# Substitutions in a minibinder against a Paracoccus gene transfer agent family protein

The target is a gene transfer agent family protein from Paracoccus: MMEALVLIWPGGEHAFRLPLAQLELLQQKTEAGPEFLLNRINLGQWAATDLFETVRAGLIGGGLSAVEAQARVMAAFDRHPLIEFKVPAQAILGHALYGPPDDPVGEPGPVTPTPENSEKTDSGSSAPSTASQPPLA

The starting minibinder has 94 residues: MTAEELLRELDRVELAPDPRVEQILENLKDGIREAQVPQQAYDLLVFSIKRLRRYYRAALGLPGPPPELRELAERYRRENLPDYEEMKARARRR

The site combines a target strand (L5 to I8), a helical surface (E84 to Y98) and the following loop (G99 to D102). Binder helix 3 spans all of these, while helix 2 meets target N42 and K86, and helix 5 brings basic side chains to target E3, E13 and D102.

All structures and binding outcomes here come from computation, not experiment. Each design is built on the best one so far, called the reference, and compared with it.

## V46F

V46F leaves predicted affinity about the same, so valine stays. On binder helix 3, V46 touches target P101, and the larger ring also reaches P100 and D102. The binder moves, however, and its Y84 and K88 lose target D102, so gains and losses may cancel.

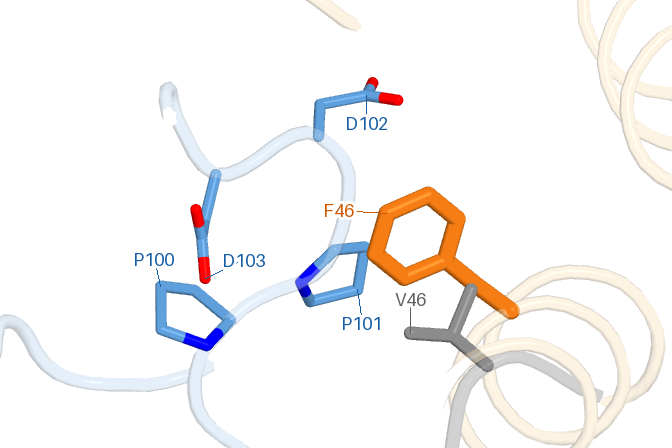
V46F, with the old side chain in gray, the new one in orange and target P100, P101, D102 and D103 in blue. Here and below, any dashes link polar atoms that lie close in one sampled model; a bond that most other predictions lack is treated as absent in the text.

## Q39R

With Q39R, predicted affinity decreases. Binder Q39, on helix 3, hydrogen-bonds to the backbone of target V6 and I8. Arginine keeps only the bond to V6, and the binder repositions. An amide both donates and accepts hydrogen bonds, which probably suits exposed strand backbone better than a side chain that only donates.

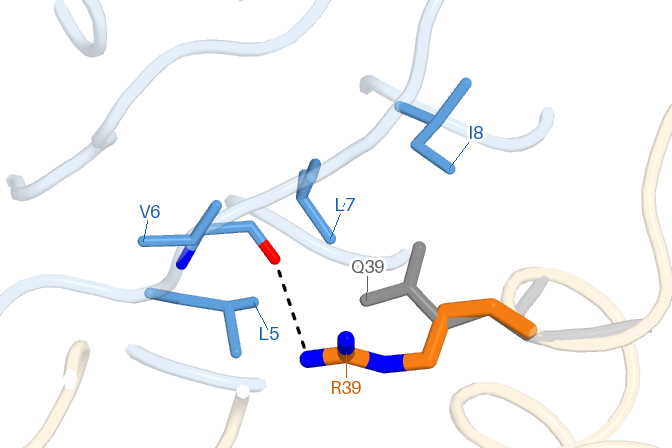
Q39R beside target L5, V6, L7 and I8.

## Y84F

The modelled interface deteriorates with Y84F. Either ring, on binder helix 5, lies against target D102, although the binder settles differently. The tyrosine hydroxyl may suit this acidic neighborhood, but the contacts offer no clear explanation.

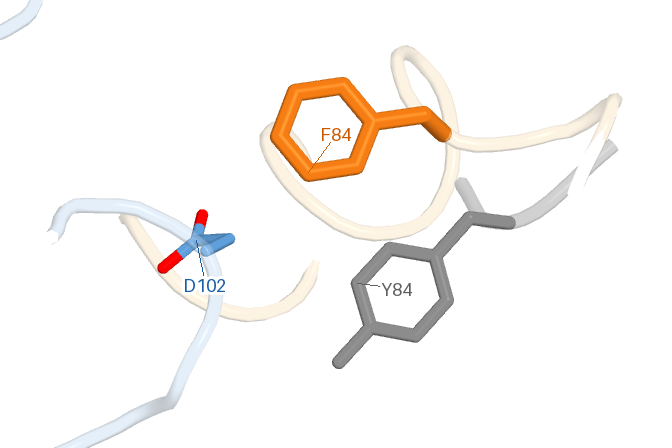
Y84F near target D102, with the old binder superimposed on the new pose.

## K88M

K88M lowers predicted affinity. The lysine on binder helix 5 forms a salt bridge with target D102, whereas neutral methionine contacts target L5 instead. Binder Y84 also leaves D102, and binder F47 leaves target P101, suggesting that the charge pair helps hold this loop.

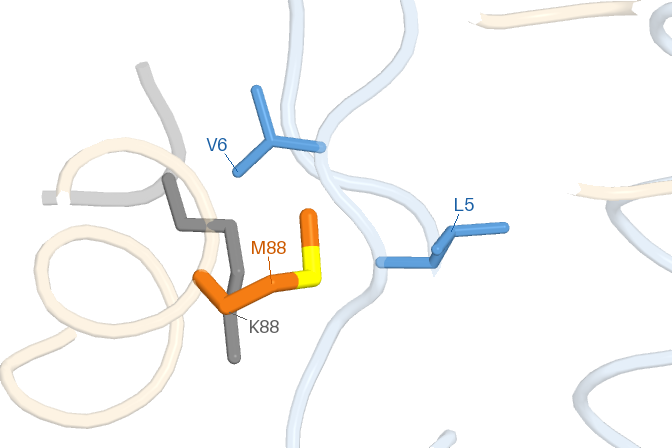
K88M near target L5 and V6, with the old binder superimposed on the new pose.

## R51K+R77K

Predicted affinity increases greatly with R51K+R77K, which becomes the reference. On binder helix 3, K51 does what arginine does, hydrogen-bonding to target N39 and resting against target Y98. On helix 4, K77 grazes target D102, whereas R77 has no consistent partner. Such small differences do not explain the gain, and neither substitution can be credited alone.

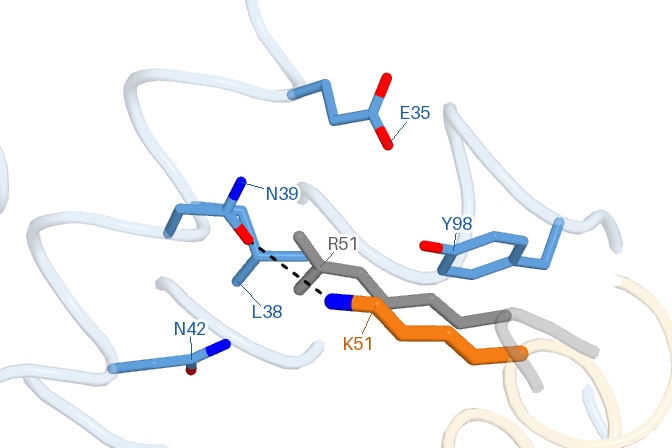
R51K among target E35, L38, N39, N42 and Y98.

## Q39N

Q39N improves the modelled interface greatly and is carried forward. Asparagine preserves the hydrogen bonds to the backbone of target V6 and I8 and adds close contact with I8. Along the same helix, binder Q40, D43 and L44 gain target P88, L5 and A91, respectively, although binder F47 and K50 give up some contacts. The same amide on a shorter side chain plausibly draws this end of helix 3 closer.

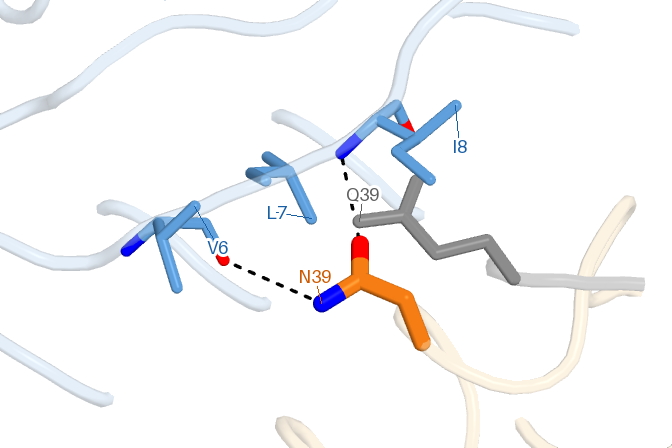
Q39N against target V6, L7 and I8.

## L44D

L44D causes a large decrease in predicted affinity. Binder L44, on helix 3, sits against target V87, Q90 and A91. The variant cannot be placed reliably, so its contacts are unknown, but burying a carboxylate on this largely nonpolar patch would be costly.

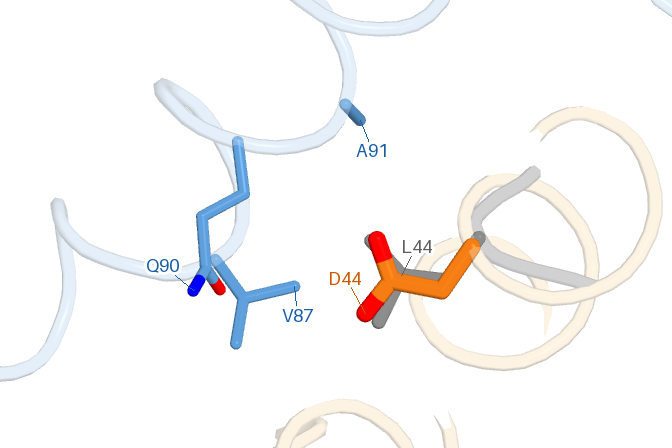
L44D by target V87, Q90 and A91, with the variant superimposed on the earlier pose.

## E34K

With E34K, the modelled interface deteriorates severely. E34, on binder helix 2, forms a salt bridge with target K86. No dependable binding arrangement emerges for the lysine variant, probably because the reversal replaces attraction with repulsion.

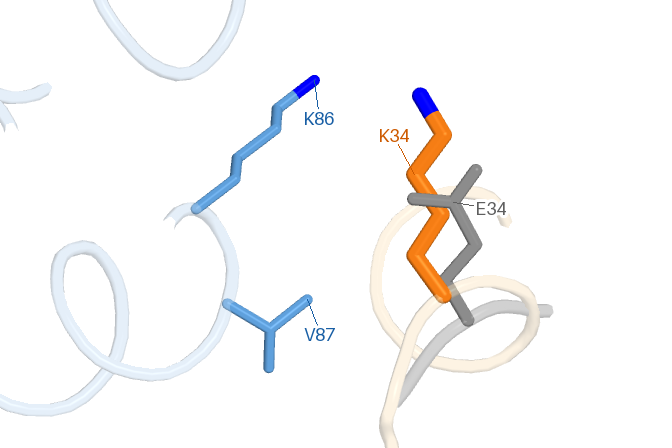
E34K beside target K86 and V87.

## G31A

G31A makes little difference to predicted affinity and is not kept. Glycine on binder helix 2 only brushes target V87, and alanine brushes V87 and Q90. Binder F47 and K50 trade some contacts for others. There seems to be room for a methyl group, but little reward.

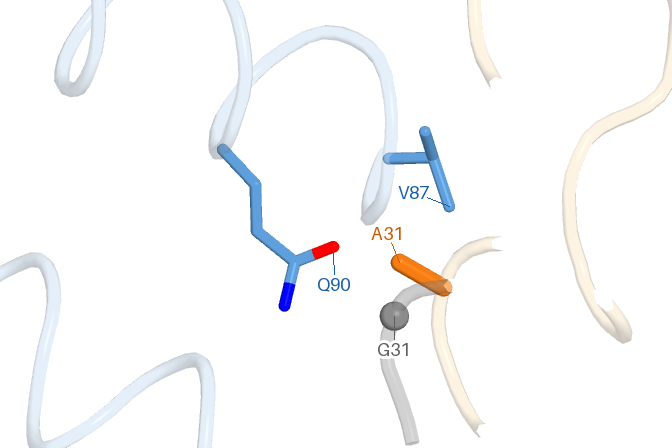
G31A near target V87 and Q90.

## N39Q+K51R

Predicted affinity falls sharply with N39Q+K51R, which restores the starting residues at these positions. Binder R51 hydrogen-bonds to target N39, a bond that K51 lacks in the current reference. Binder Q39 keeps its backbone bonds but loses its close fit against target I8, and its neighbors lose target P88, L5 and A91. This mirrors Q39N and fits a preference for the shorter amide, though the effect of K51R cannot be separated.

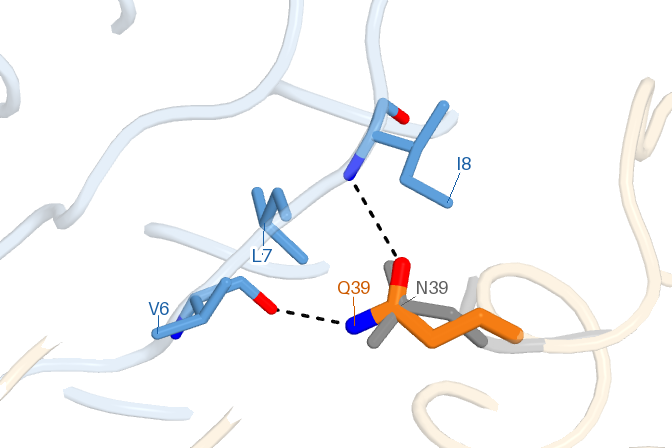
N39Q against target V6, L7 and I8.

## K51Q

The modelled interface is about as good with K51Q, and the reference keeps lysine. Glutamine remains against target Y98 and adds a hydrogen bond to it. A positive charge therefore appears dispensable at binder position 51.

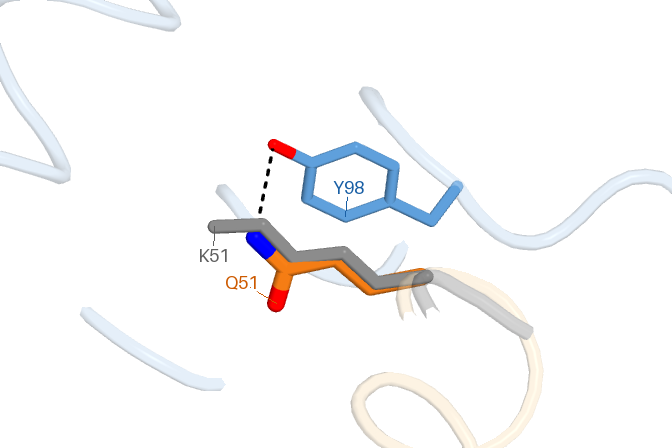
K51Q beside target Y98.

## K77L

K77L decreases predicted affinity substantially. Neither side chain, on binder helix 4, makes lasting contact with the target, so direct contacts cannot explain this. The binder does reorient, with its L44 losing target A91 and its F47 losing target L38, which suggests an indirect effect.

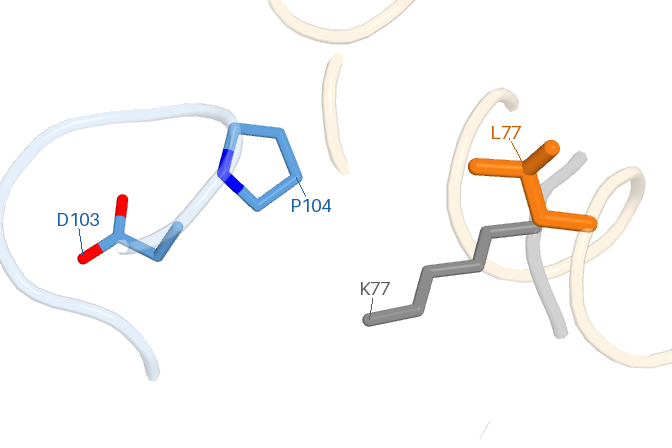
K77L with target D103 and P104.

## N39K

With N39K, the modelled interface deteriorates. The binder's lysine still hydrogen-bonds to the backbone of target V6 and touches I8, but the bond to the I8 backbone is gone. Arginine loses that same bond, strengthening the inference that this strand prefers an amide to a long cation.

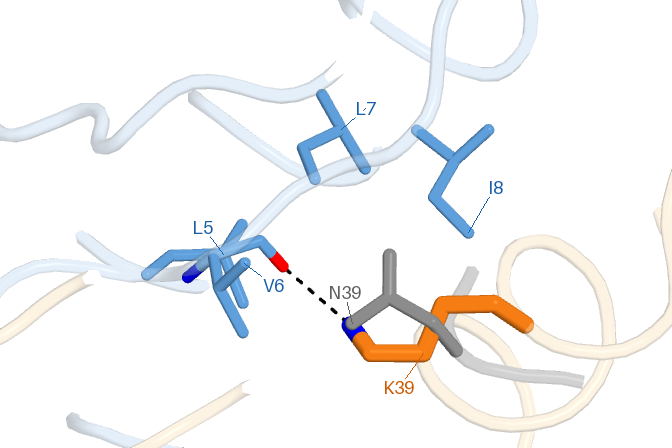
N39K beside target L5, V6, L7 and I8.

## F47L

F47L brings a large drop in predicted affinity. The ring, in the middle of binder helix 3, covers target L38, A91, G94 and Y98. Leucine retains only G94 and Y98, and the binder moves, losing contacts at its positions 39, 43 and 44. The small target residues A91 and G94 probably leave a shallow hollow that a broad ring fills better.

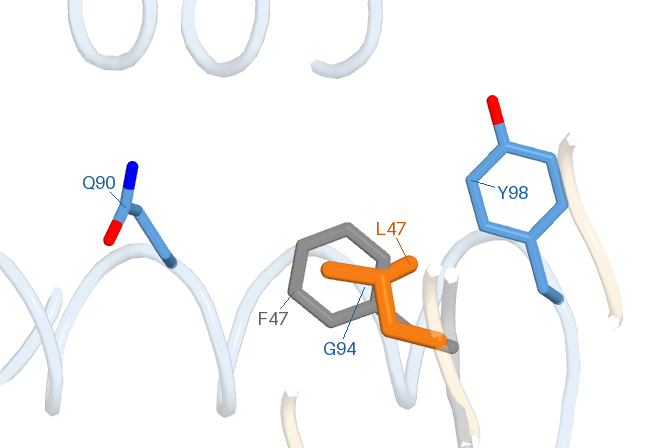
F47L by target Q90, G94 and Y98, with the old binder superimposed on the new pose.

## L44R+A73T

The modelled interface deteriorates markedly with L44R+A73T. Binder R44 hydrogen-bonds to target Q90 but gives up leucine's nonpolar contacts with V87 and A91. On binder helix 4, T73 loses alanine's faint contact with target P104. Given L44D, a charge at position 44 is the likelier cause, but this design does not isolate it.

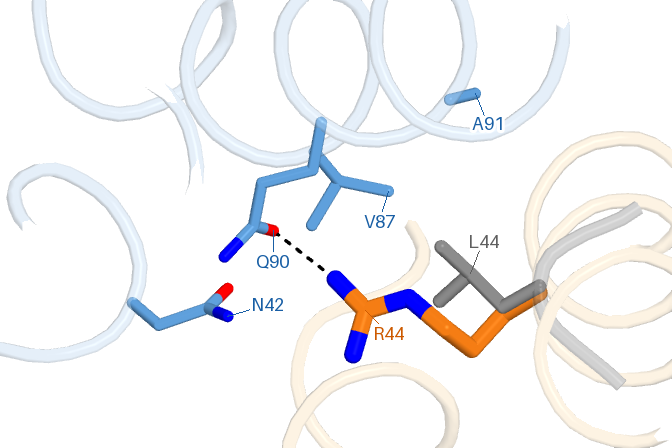
L44R among target N42, V87, Q90 and A91.

## R92H

Predicted affinity holds roughly level with R92H, which is not adopted. R92, on binder helix 5, pairs with target E3 in the starting design but has no stable partner in the reference. Histidine merely skims target A4, so apparently little is lost or gained.

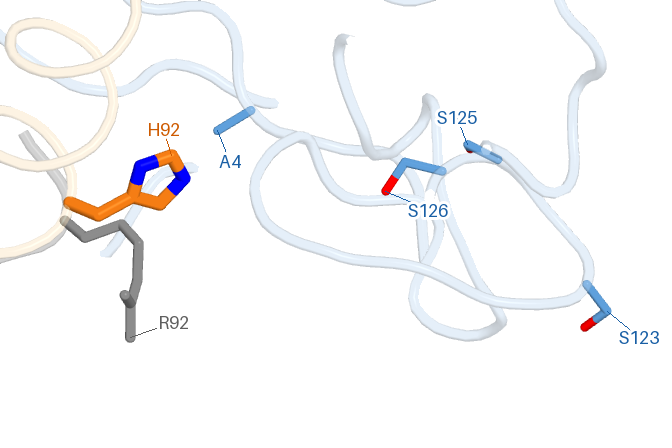
R92H near target A4, S123, S125 and S126.

## D43Y

D43Y increases predicted affinity and joins the reference. Aspartate on binder helix 3 contacts only target L5. Tyrosine lies against target L5, V6, L7 and P101 and hydrogen-bonds to the V6 backbone. As the binder adjusts, its F47 gains target L5, H95 and P101, although some other contacts lapse. The ring seems to fill a nonpolar space between strand and loop that suits a short carboxylate less well.

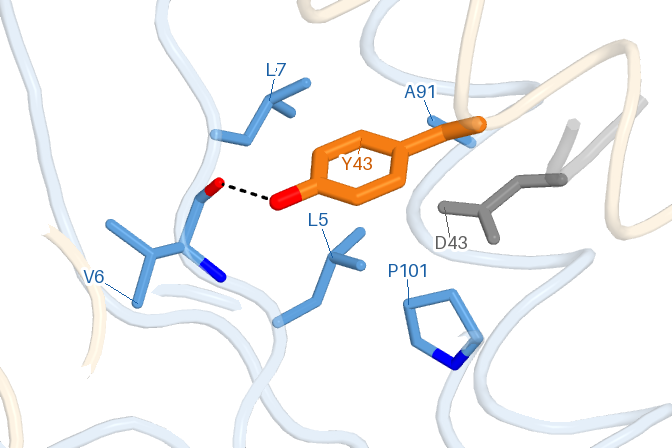
D43Y among target L5, V6, L7, A91 and P101.

## Q39N+D43Y+R51K+R77K

The best design overall carries Q39N+D43Y+R51K+R77K: MTAEELLRELDRVELAPDPRVEQILENLKDGIREAQVPNQAYYLLVFSIKKLRRYYRAALGLPGPPPELRELAERYKRENLPDYEEMKARARRR

Its predicted affinity is far higher than that of the starting design, and its interface is modelled with confidence.

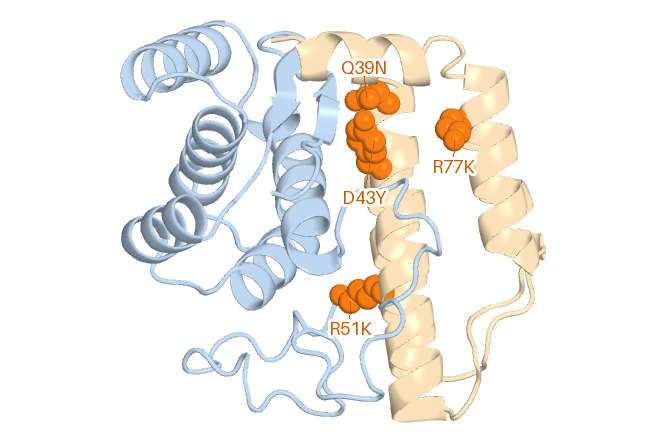
The final complex, with the target in pale blue, the binder in pale orange and the side chains that differ from the start as orange spheres.

## What this target wants from a binder

The predictions favor an interface carried by binder helix 3. At position 39 they prefer a short amide that hydrogen-bonds to the backbone of target V6 and I8. They favor tyrosine at 43 to span the target's strand and P101, leucine at 44 against target V87, and phenylalanine at 47 over target A91, G94 and Y98. Binder Q40 and K50 also bond to target backbone, but no alternatives are tested there.

Around this core, the predictions favor complementary charges, with binder E34 facing target K86 and binder K88 facing target D102, accompanied by tyrosine at binder position 84. Lysine and glutamine serve similarly at binder position 51, and the substitutions tried at 31, 46 and 92 change little.

On the binder, the models argue against long cations at 39, a charge at 44, a smaller aliphatic residue at 47, charge reversal at 34 and loss of the charge at 88. They also strongly prefer lysine to leucine at 77, so a position with almost no target contact is not necessarily free to change.